# Fitting a nanobody to a DUF4369 domain

A surface that mixes charged and hydrophobic groups poses a double problem: a binder must cover the nonpolar side chains while compensating the charges that lose their water. The site studied here, on a DUF4369 domain-containing protein from a Bacteroidales bacterium, was such a surface. All structures and binding changes below came from a computational model, and none was measured.

Target sequence: MKKIITTLLAGAALLASCSQDKEYVIYGTVCNPDLEGAQVFLVPVENATKETIDSVYIHNQMFEFRGTEEKMADIRIERFKRYGNENLLVVTEPGETFVTIGQVSSGRGTPQNDSLQVWKNLTMQYFQQSGSLRKQGMKDEADALRDSYASRTRQMVSNVGKESTLGKFLDSRFPEGSR

Starting nanobody: QVQLVESGGGLVQPGGSLRLSCAASGSISDDDYHGWYRQAPGKQRELVAHIEDADMEQYADSVKGRFTISRDNAKNTVYLQMNSLKPEDTAVYYCNEGPEDDLYLRPLGGGEGDSWGQGTQVTVSS

The two are predicted to dock like this:
């Protein structure tokens, strides 16, 4: 009896717990308290159906999604309250992902979601800087910035792995030149 | 670029019905975002009905239960069925394509600009 308890206390459950626990959990917070009771959707980027779209309601400025299928998905407030609350791409990666929804939204907590947030920040900087350069008539500088941005994104595909969920998503949107 | 043409507006009595159509010049799909907006004189344009991924429909509170948005991809057309019309529904109705927040889905593309039709007048006379 003590040996069985000691084995369980040493960290390995013998039968049920080890083999199939691929659960993702997304813990969300919304910045705007006026969103209380609003619906939040988790929408697959590809092949969305009414059956594959998940939805929950905001309570105490919080929401939660759970599931087992890893995919790229978009977190959206219901359409008529979406204004001023940026949509957020996530990977439904096993583990705990923490997201904040506001005028600028963010995610963290799992390797792919940490990388996705780095890419989102890079993308925000690119659009801000590119817009400024084009306003000043600096087309050559803007084109160079675009090439650098695409190159840095392709480097991220390599870093996260081309076969990862995030890698596949970015690779499909940032095709390399033909070989 | 998709061009959008609204039709089906007109004069109707309170309690009546109209069906608006929005014909698209290019193909539409279940993943496309479409909205019906309206603008009364001296007021800001407002969204009244929206359809997005998986034909999910959402409505302004003022039209819930009275208006129904739908689309027919084979005809490249989006519809707004308006029932139990009220004088406060009087406006020019516009359709639009594309979600405002798809920036990170199309990071290298030329940004999807909103496409607006010329609008169709709906008048509900009491």

Initially, the binder's CDR2 lay against the target's strands and loops around Arg76, Arg79 and Arg82, while CDR3 reached helices bearing Trp119, Phe127 and Phe169. Each variant was made from, and compared with, the template, meaning the best design up to that point.

## Variant 1: A54H+D55W+Q58F+Y59W

A54H+D55W+Q58F+Y59W was predicted to weaken binding greatly. In the template's CDR2, Ala54 rested on target Thr49 and Gln58 hydrogen-bonded to the backbone of target Arg79. The variant could not be placed reliably, perhaps because the added rings crowded this loop.

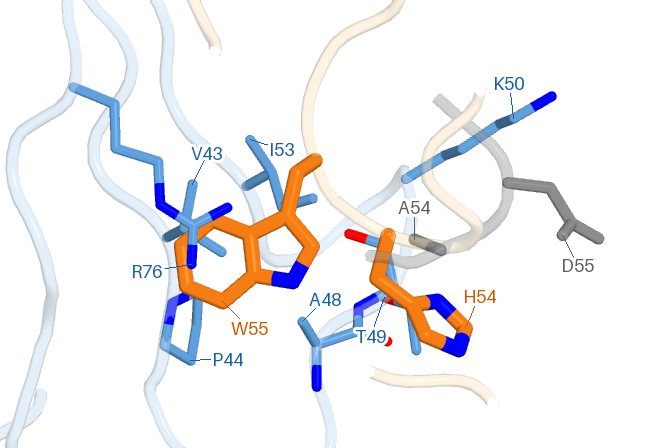
D55W and A54H near target Thr49 and Lys50, with old side chains gray, new ones orange and target residues blue. Here and below, any dashes link polar atoms that lie close in one sampled model; the text goes by what most predictions agree on, which may be fewer bonds.

## Variant 2: A54L+Y59I+Y104I+L105F

A54L+Y59I+Y104I+L105F gave a large predicted loss. In CDR3, Tyr104 had lain against target Leu89, Trp119 and Lys120, and Leu105 against target Leu89 and Phe169. Reshaping these side chains may have spoiled the fit, but no dependable structure emerged to show it.

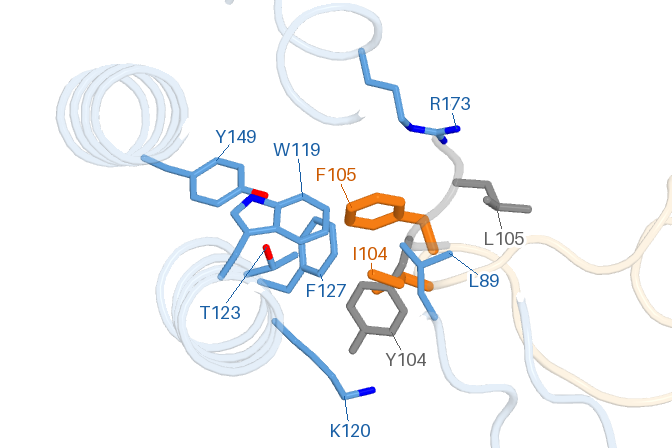
Y104I and L105F beside target Leu89, Trp119 and Lys120.

## Variant 3: E52D+Y104F+P107I+L108V

E52D+Y104F+P107I+L108V badly underperformed in silico, and its binding mode was uncertain. Binder Glu52 had formed salt bridges with target Arg76 and Arg82, while Leu108 had touched target Tyr149 and Phe174. Their shorter replacements plausibly fell out of reach.

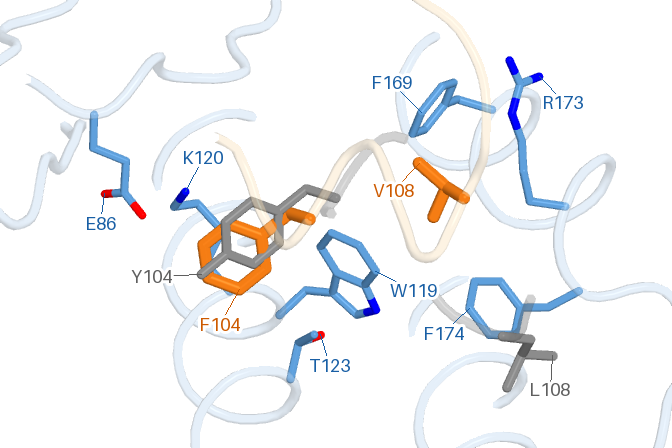
Y104F and L108V near target Trp119, Phe169 and Phe174.

## Variant 4: Y104F

Y104F alone was predicted to strengthen binding, and the variant became the template. The ring stayed on target Trp119 and Lys120 and exchanged Leu89 for Thr123. Removing the hydroxyl probably suited this largely nonpolar patch. The gain came although binder Tyr33 lost its hydrogen bond to target Arg76.

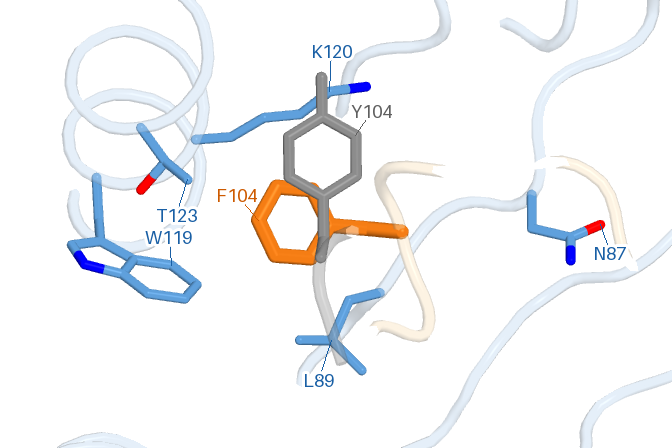
Y104F among target Leu89, Trp119, Lys120 and Thr123.

## Variant 5: M56W+Y59W+L105D+G110E

M56W+Y59W+L105D+G110E was predicted to be strongly deleterious and yielded no credible complex. Binder Met56 had covered target Phe41 and Ile53, and Leu105 in this template met target Thr123 and Phe127. Burying a carboxylate in place of leucine was one likely cost, and the bulk of tryptophan another.

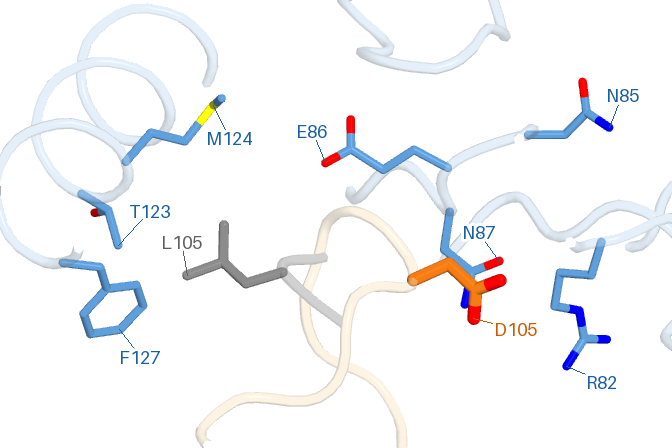
L105D near target Thr123, Met124 and Phe127.

## Variant 6: P107V

The P107V variant was predicted to bind more weakly. The CDR3 proline had no persistent partner, whereas valine reached target Trp119 and Thr123, and binder Tyr33 regained its bond to target Arg76. These added contacts did not explain the loss, though an accompanying shift in the binder's position may have contributed.

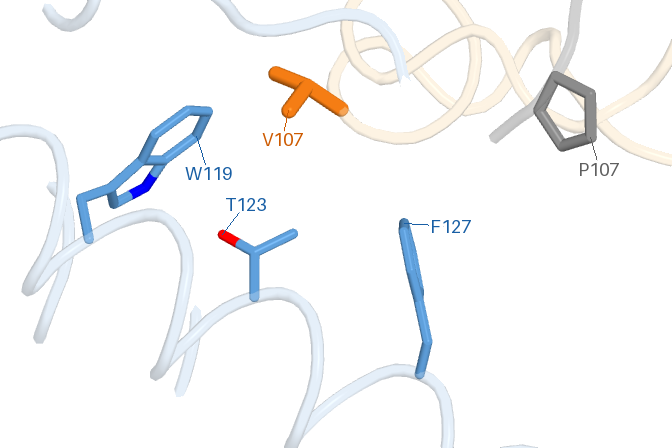
P107V beside target Trp119, Thr123 and Phe127.

## Variant 7: H50D+L103G+F104Q+G110A

H50D+L103G+F104Q+G110A brought a steep predicted loss, leaving the interface unresolved. Binder His50 had hydrogen-bonded to target Arg79, and Phe104 had leaned on the target's Trp119 helix, while Leu103 only grazed target Val45. Lost aromatic packing and a more flexible CDR3 were both possible causes.

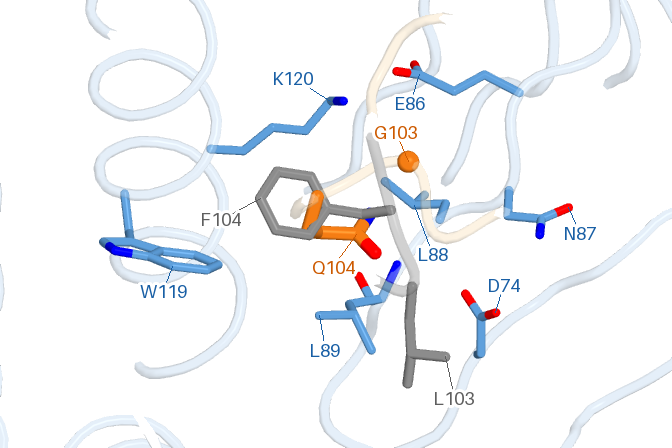
F104Q and L103G near target Leu89, Trp119 and Lys120.

## Variant 8: D53N+Q58D+D102N+P107V

D53N+Q58D+D102N+P107V outperformed the template in silico and replaced it. In CDR2, Asn53 stayed on target Val43 and held Arg76 by a hydrogen bond instead of a salt bridge. Binder Asp58 kept the bond to the target's Arg79 backbone, despite bringing a like charge near target Glu78.

In CDR3, previously unengaged positions joined the interface. Asn102 hydrogen-bonded to target Asp74, which aspartate would tend to repel, and Val107 settled against target Thr123, Phe127 and Tyr149. Binder Asp101 and Tyr33 gained hydrogen bonds to target Asn87 and Arg76, respectively, and Leu108 reached target Trp119, while His50 lost its bond to target Arg79. No single mutation could be credited, and P107V alone had been unfavorable.

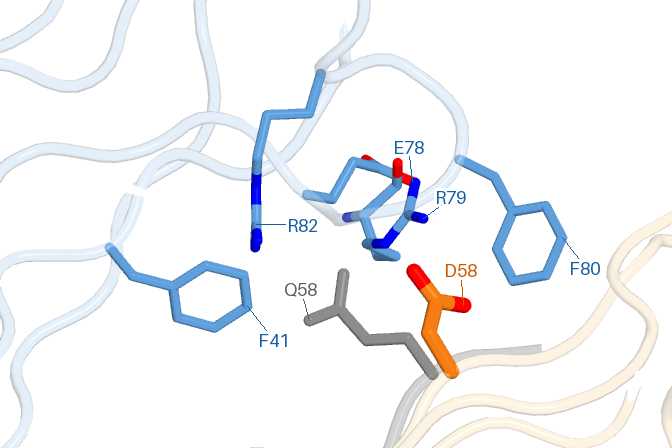
Q58D beside target Glu78, Arg79 and Phe80.

## Variant 9: D101S

D101S was predicted to weaken binding sharply. In CDR3, Asp101 had made a salt bridge with target Arg82 and a hydrogen bond with Asn87. Serine bonded to target Arg76 and made a backbone hydrogen bond with Asn87, while binder Leu108 lost contact with target Leu170. Neutral hydrogen bonds apparently could not replace the ion pair.

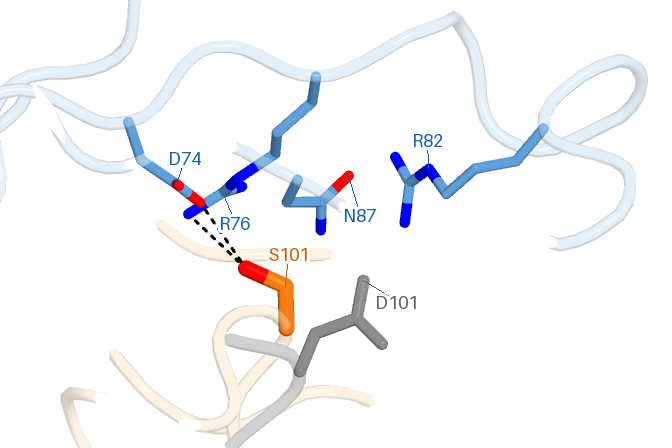
D101S among target Arg76, Arg82 and Asn87.

## Variant 10: E52D

E52D by itself caused a large predicted loss, with no trustworthy pose. Aspartate retained the charge but was a methylene shorter, suggesting that this CDR2 position needed glutamate's length to bridge target Arg76 and Arg82. The same mutation may have sufficed to undermine variant 3.

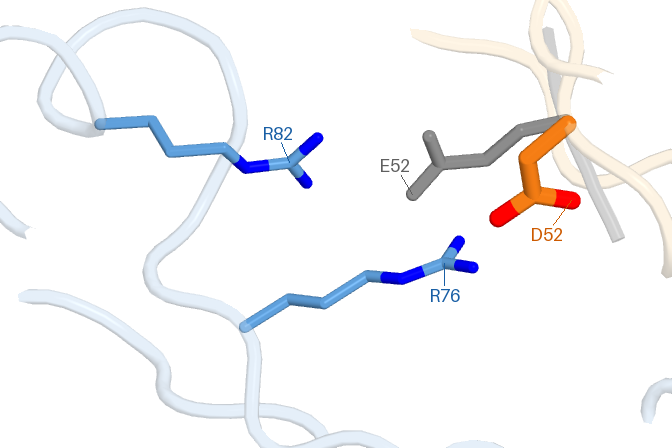
E52D beside target Arg76 and Arg82.

## Variant 11: E52D+A54G+D101S+L108G

E52D+A54G+D101S+L108G was predicted to be highly deleterious, and no clear binding geometry emerged. E52D and D101S had each been costly alone. L108G also removed a side chain nestled among target Trp119, Phe169, Leu170, Arg173 and Phe174, but its share could not be separated.

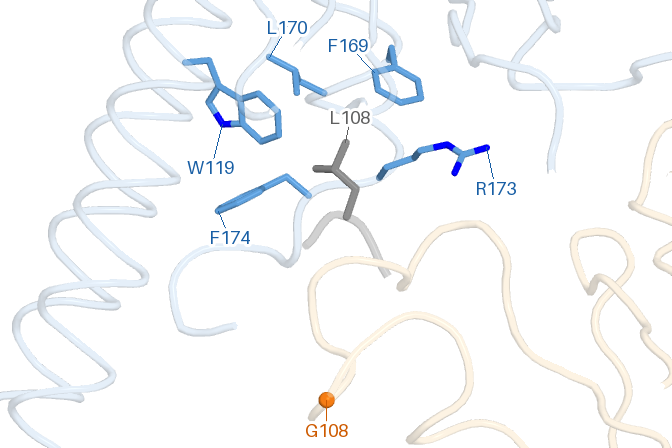
L108G among target Trp119, Phe169, Leu170 and Phe174.

## Variant 12: D58L+N102S+L105Y+L108Y

With D58L+N102S+L105Y+L108Y, the nanobody was predicted to bind far more weakly, and its placement was doubtful. Binder Leu105 had by now rested on target Val45 and Leu89. Tyrosines may have been too large there and at position 108, and serine too short to reach target Asp74.

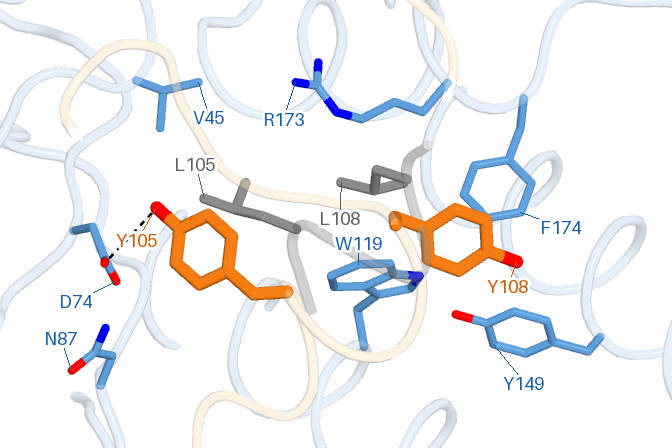
L108Y and L105Y near target Val45, Trp119 and Phe174.

## Variant 13: Y59I+D101G+L105Q+L108Q

Y59I+D101G+L105Q+L108Q underperformed severely in silico and gave no reliable structure. Glycine removed the carboxylate that had paired with target Arg82, and the glutamines put polar amides where leucines had covered hydrophobic surface. Either change could have contributed.

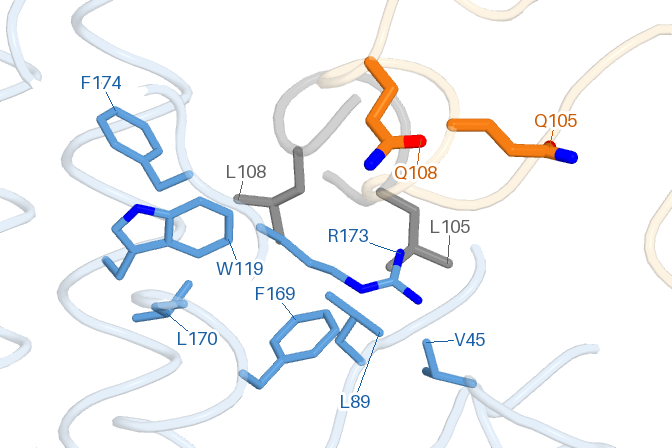
L108Q and L105Q near target Val45, Leu89 and Phe169.

## Variant 14: H50Y+A54Q+D58Y+N102S

A large predicted loss followed H50Y+A54Q+D58Y+N102S. Binder His50 and Asp58 had contacted target Arg79, Ala54 had touched target Thr49, and Asn102 had bonded to target Asp74. Crowding in CDR2 was again plausible, although the new contacts could not be established.

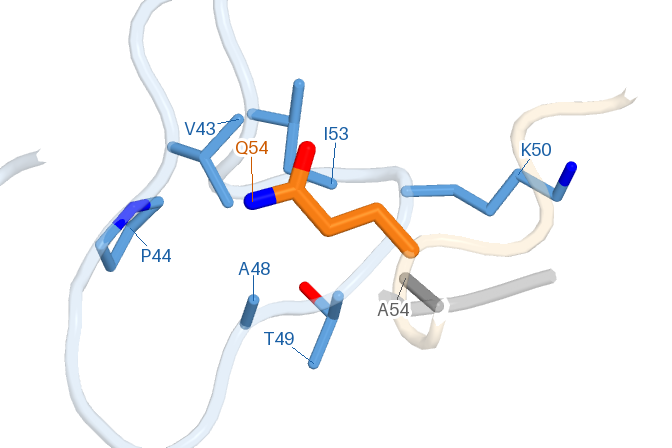
A54Q beside target Ala48, Thr49 and Lys50.

## Variant 15: L103G

L103G was predicted to weaken binding drastically, and the complex became ill-defined. In this template, Leu103 of CDR3 lay against target Phe127. Glycine removed that packing surface and may also have loosened the loop carrying the neighboring hydrophobic residues.

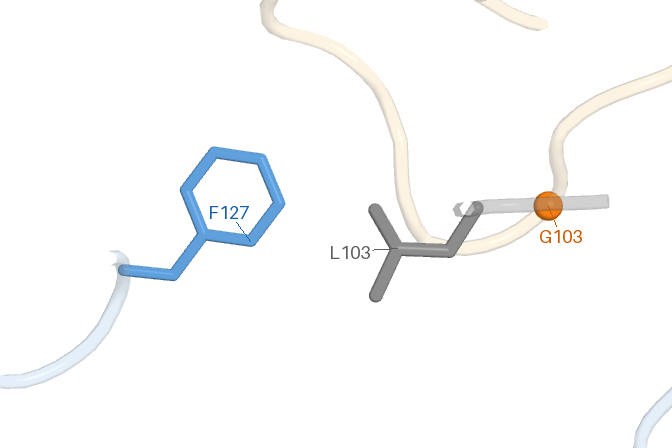
L103G beside target Phe127.

## Variant 16: D101Y

D101Y was predicted to be strongly deleterious, with no convincing arrangement on the target. Tyrosine, like serine, lacked the charge to pair with target Arg82. Losses with both a small and a large neutral residue suggested that charge mattered here.

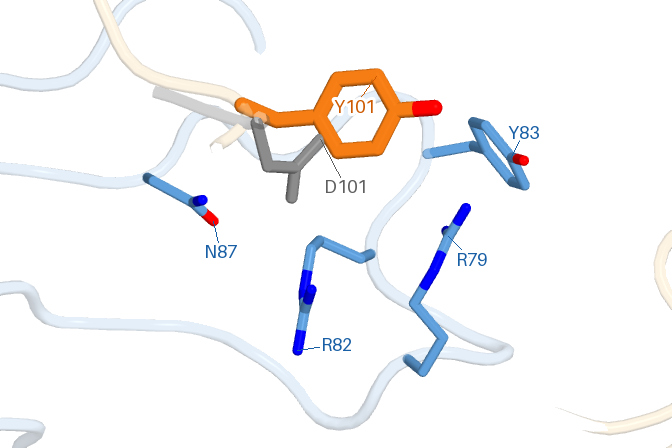
D101Y near target Arg79, Arg82 and Asn87.

## What the predictions favored

The best design was variant 8, carrying D53N+Q58D+D102N+Y104F+P107V. Its interface was modelled with confidence, and it was predicted to bind far more tightly than the starting nanobody.

Final sequence: QVQLVESGGGLVQPGGSLRLSCAASGSISDDDYHGWYRQAPGKQRELVAHIENADMEDYADSVKGRFTISRDNAKNTVYLQMNSLKPEDTAVYYCNEGPEDNLFLRVLGGGEGDSWGQGTQVTVSS

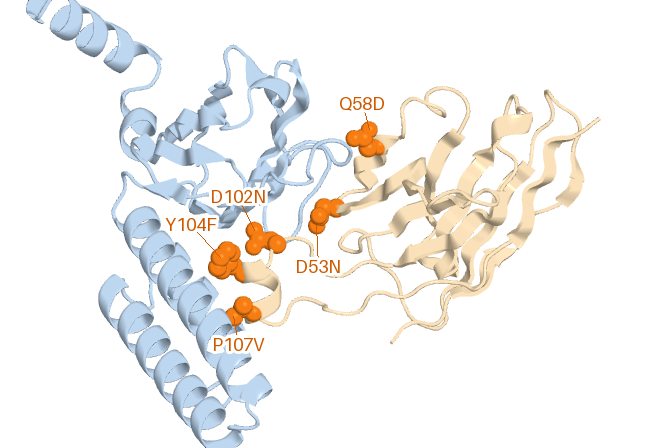
The final complex, with the target pale blue, the binder pale orange and side chains that differ from the start as orange spheres.

On the target's polar surface, the predictions favored binder carboxylates of suitable reach: Glu52 for target Arg76 and Arg82, and Asp101 for Arg82. Neutral Asn102 opposite target Asp74 made chemical sense, but it was supported only together with binder Asn53, Asp58 and Val107.

Against the target's helices, they favored a hydrophobic CDR3, with phenylalanine over tyrosine at 104 and leucine retained at 103. Binder Leu105, Leu108 and Met56 also covered nonpolar surface, though they were changed only in combinations. The clearest changes to avoid were shortening Glu52, neutralizing Asp101 and stripping the side chain from Leu103. Less directly, the predictions argued against added bulk in CDR2 and polar replacements for the CDR3 leucines.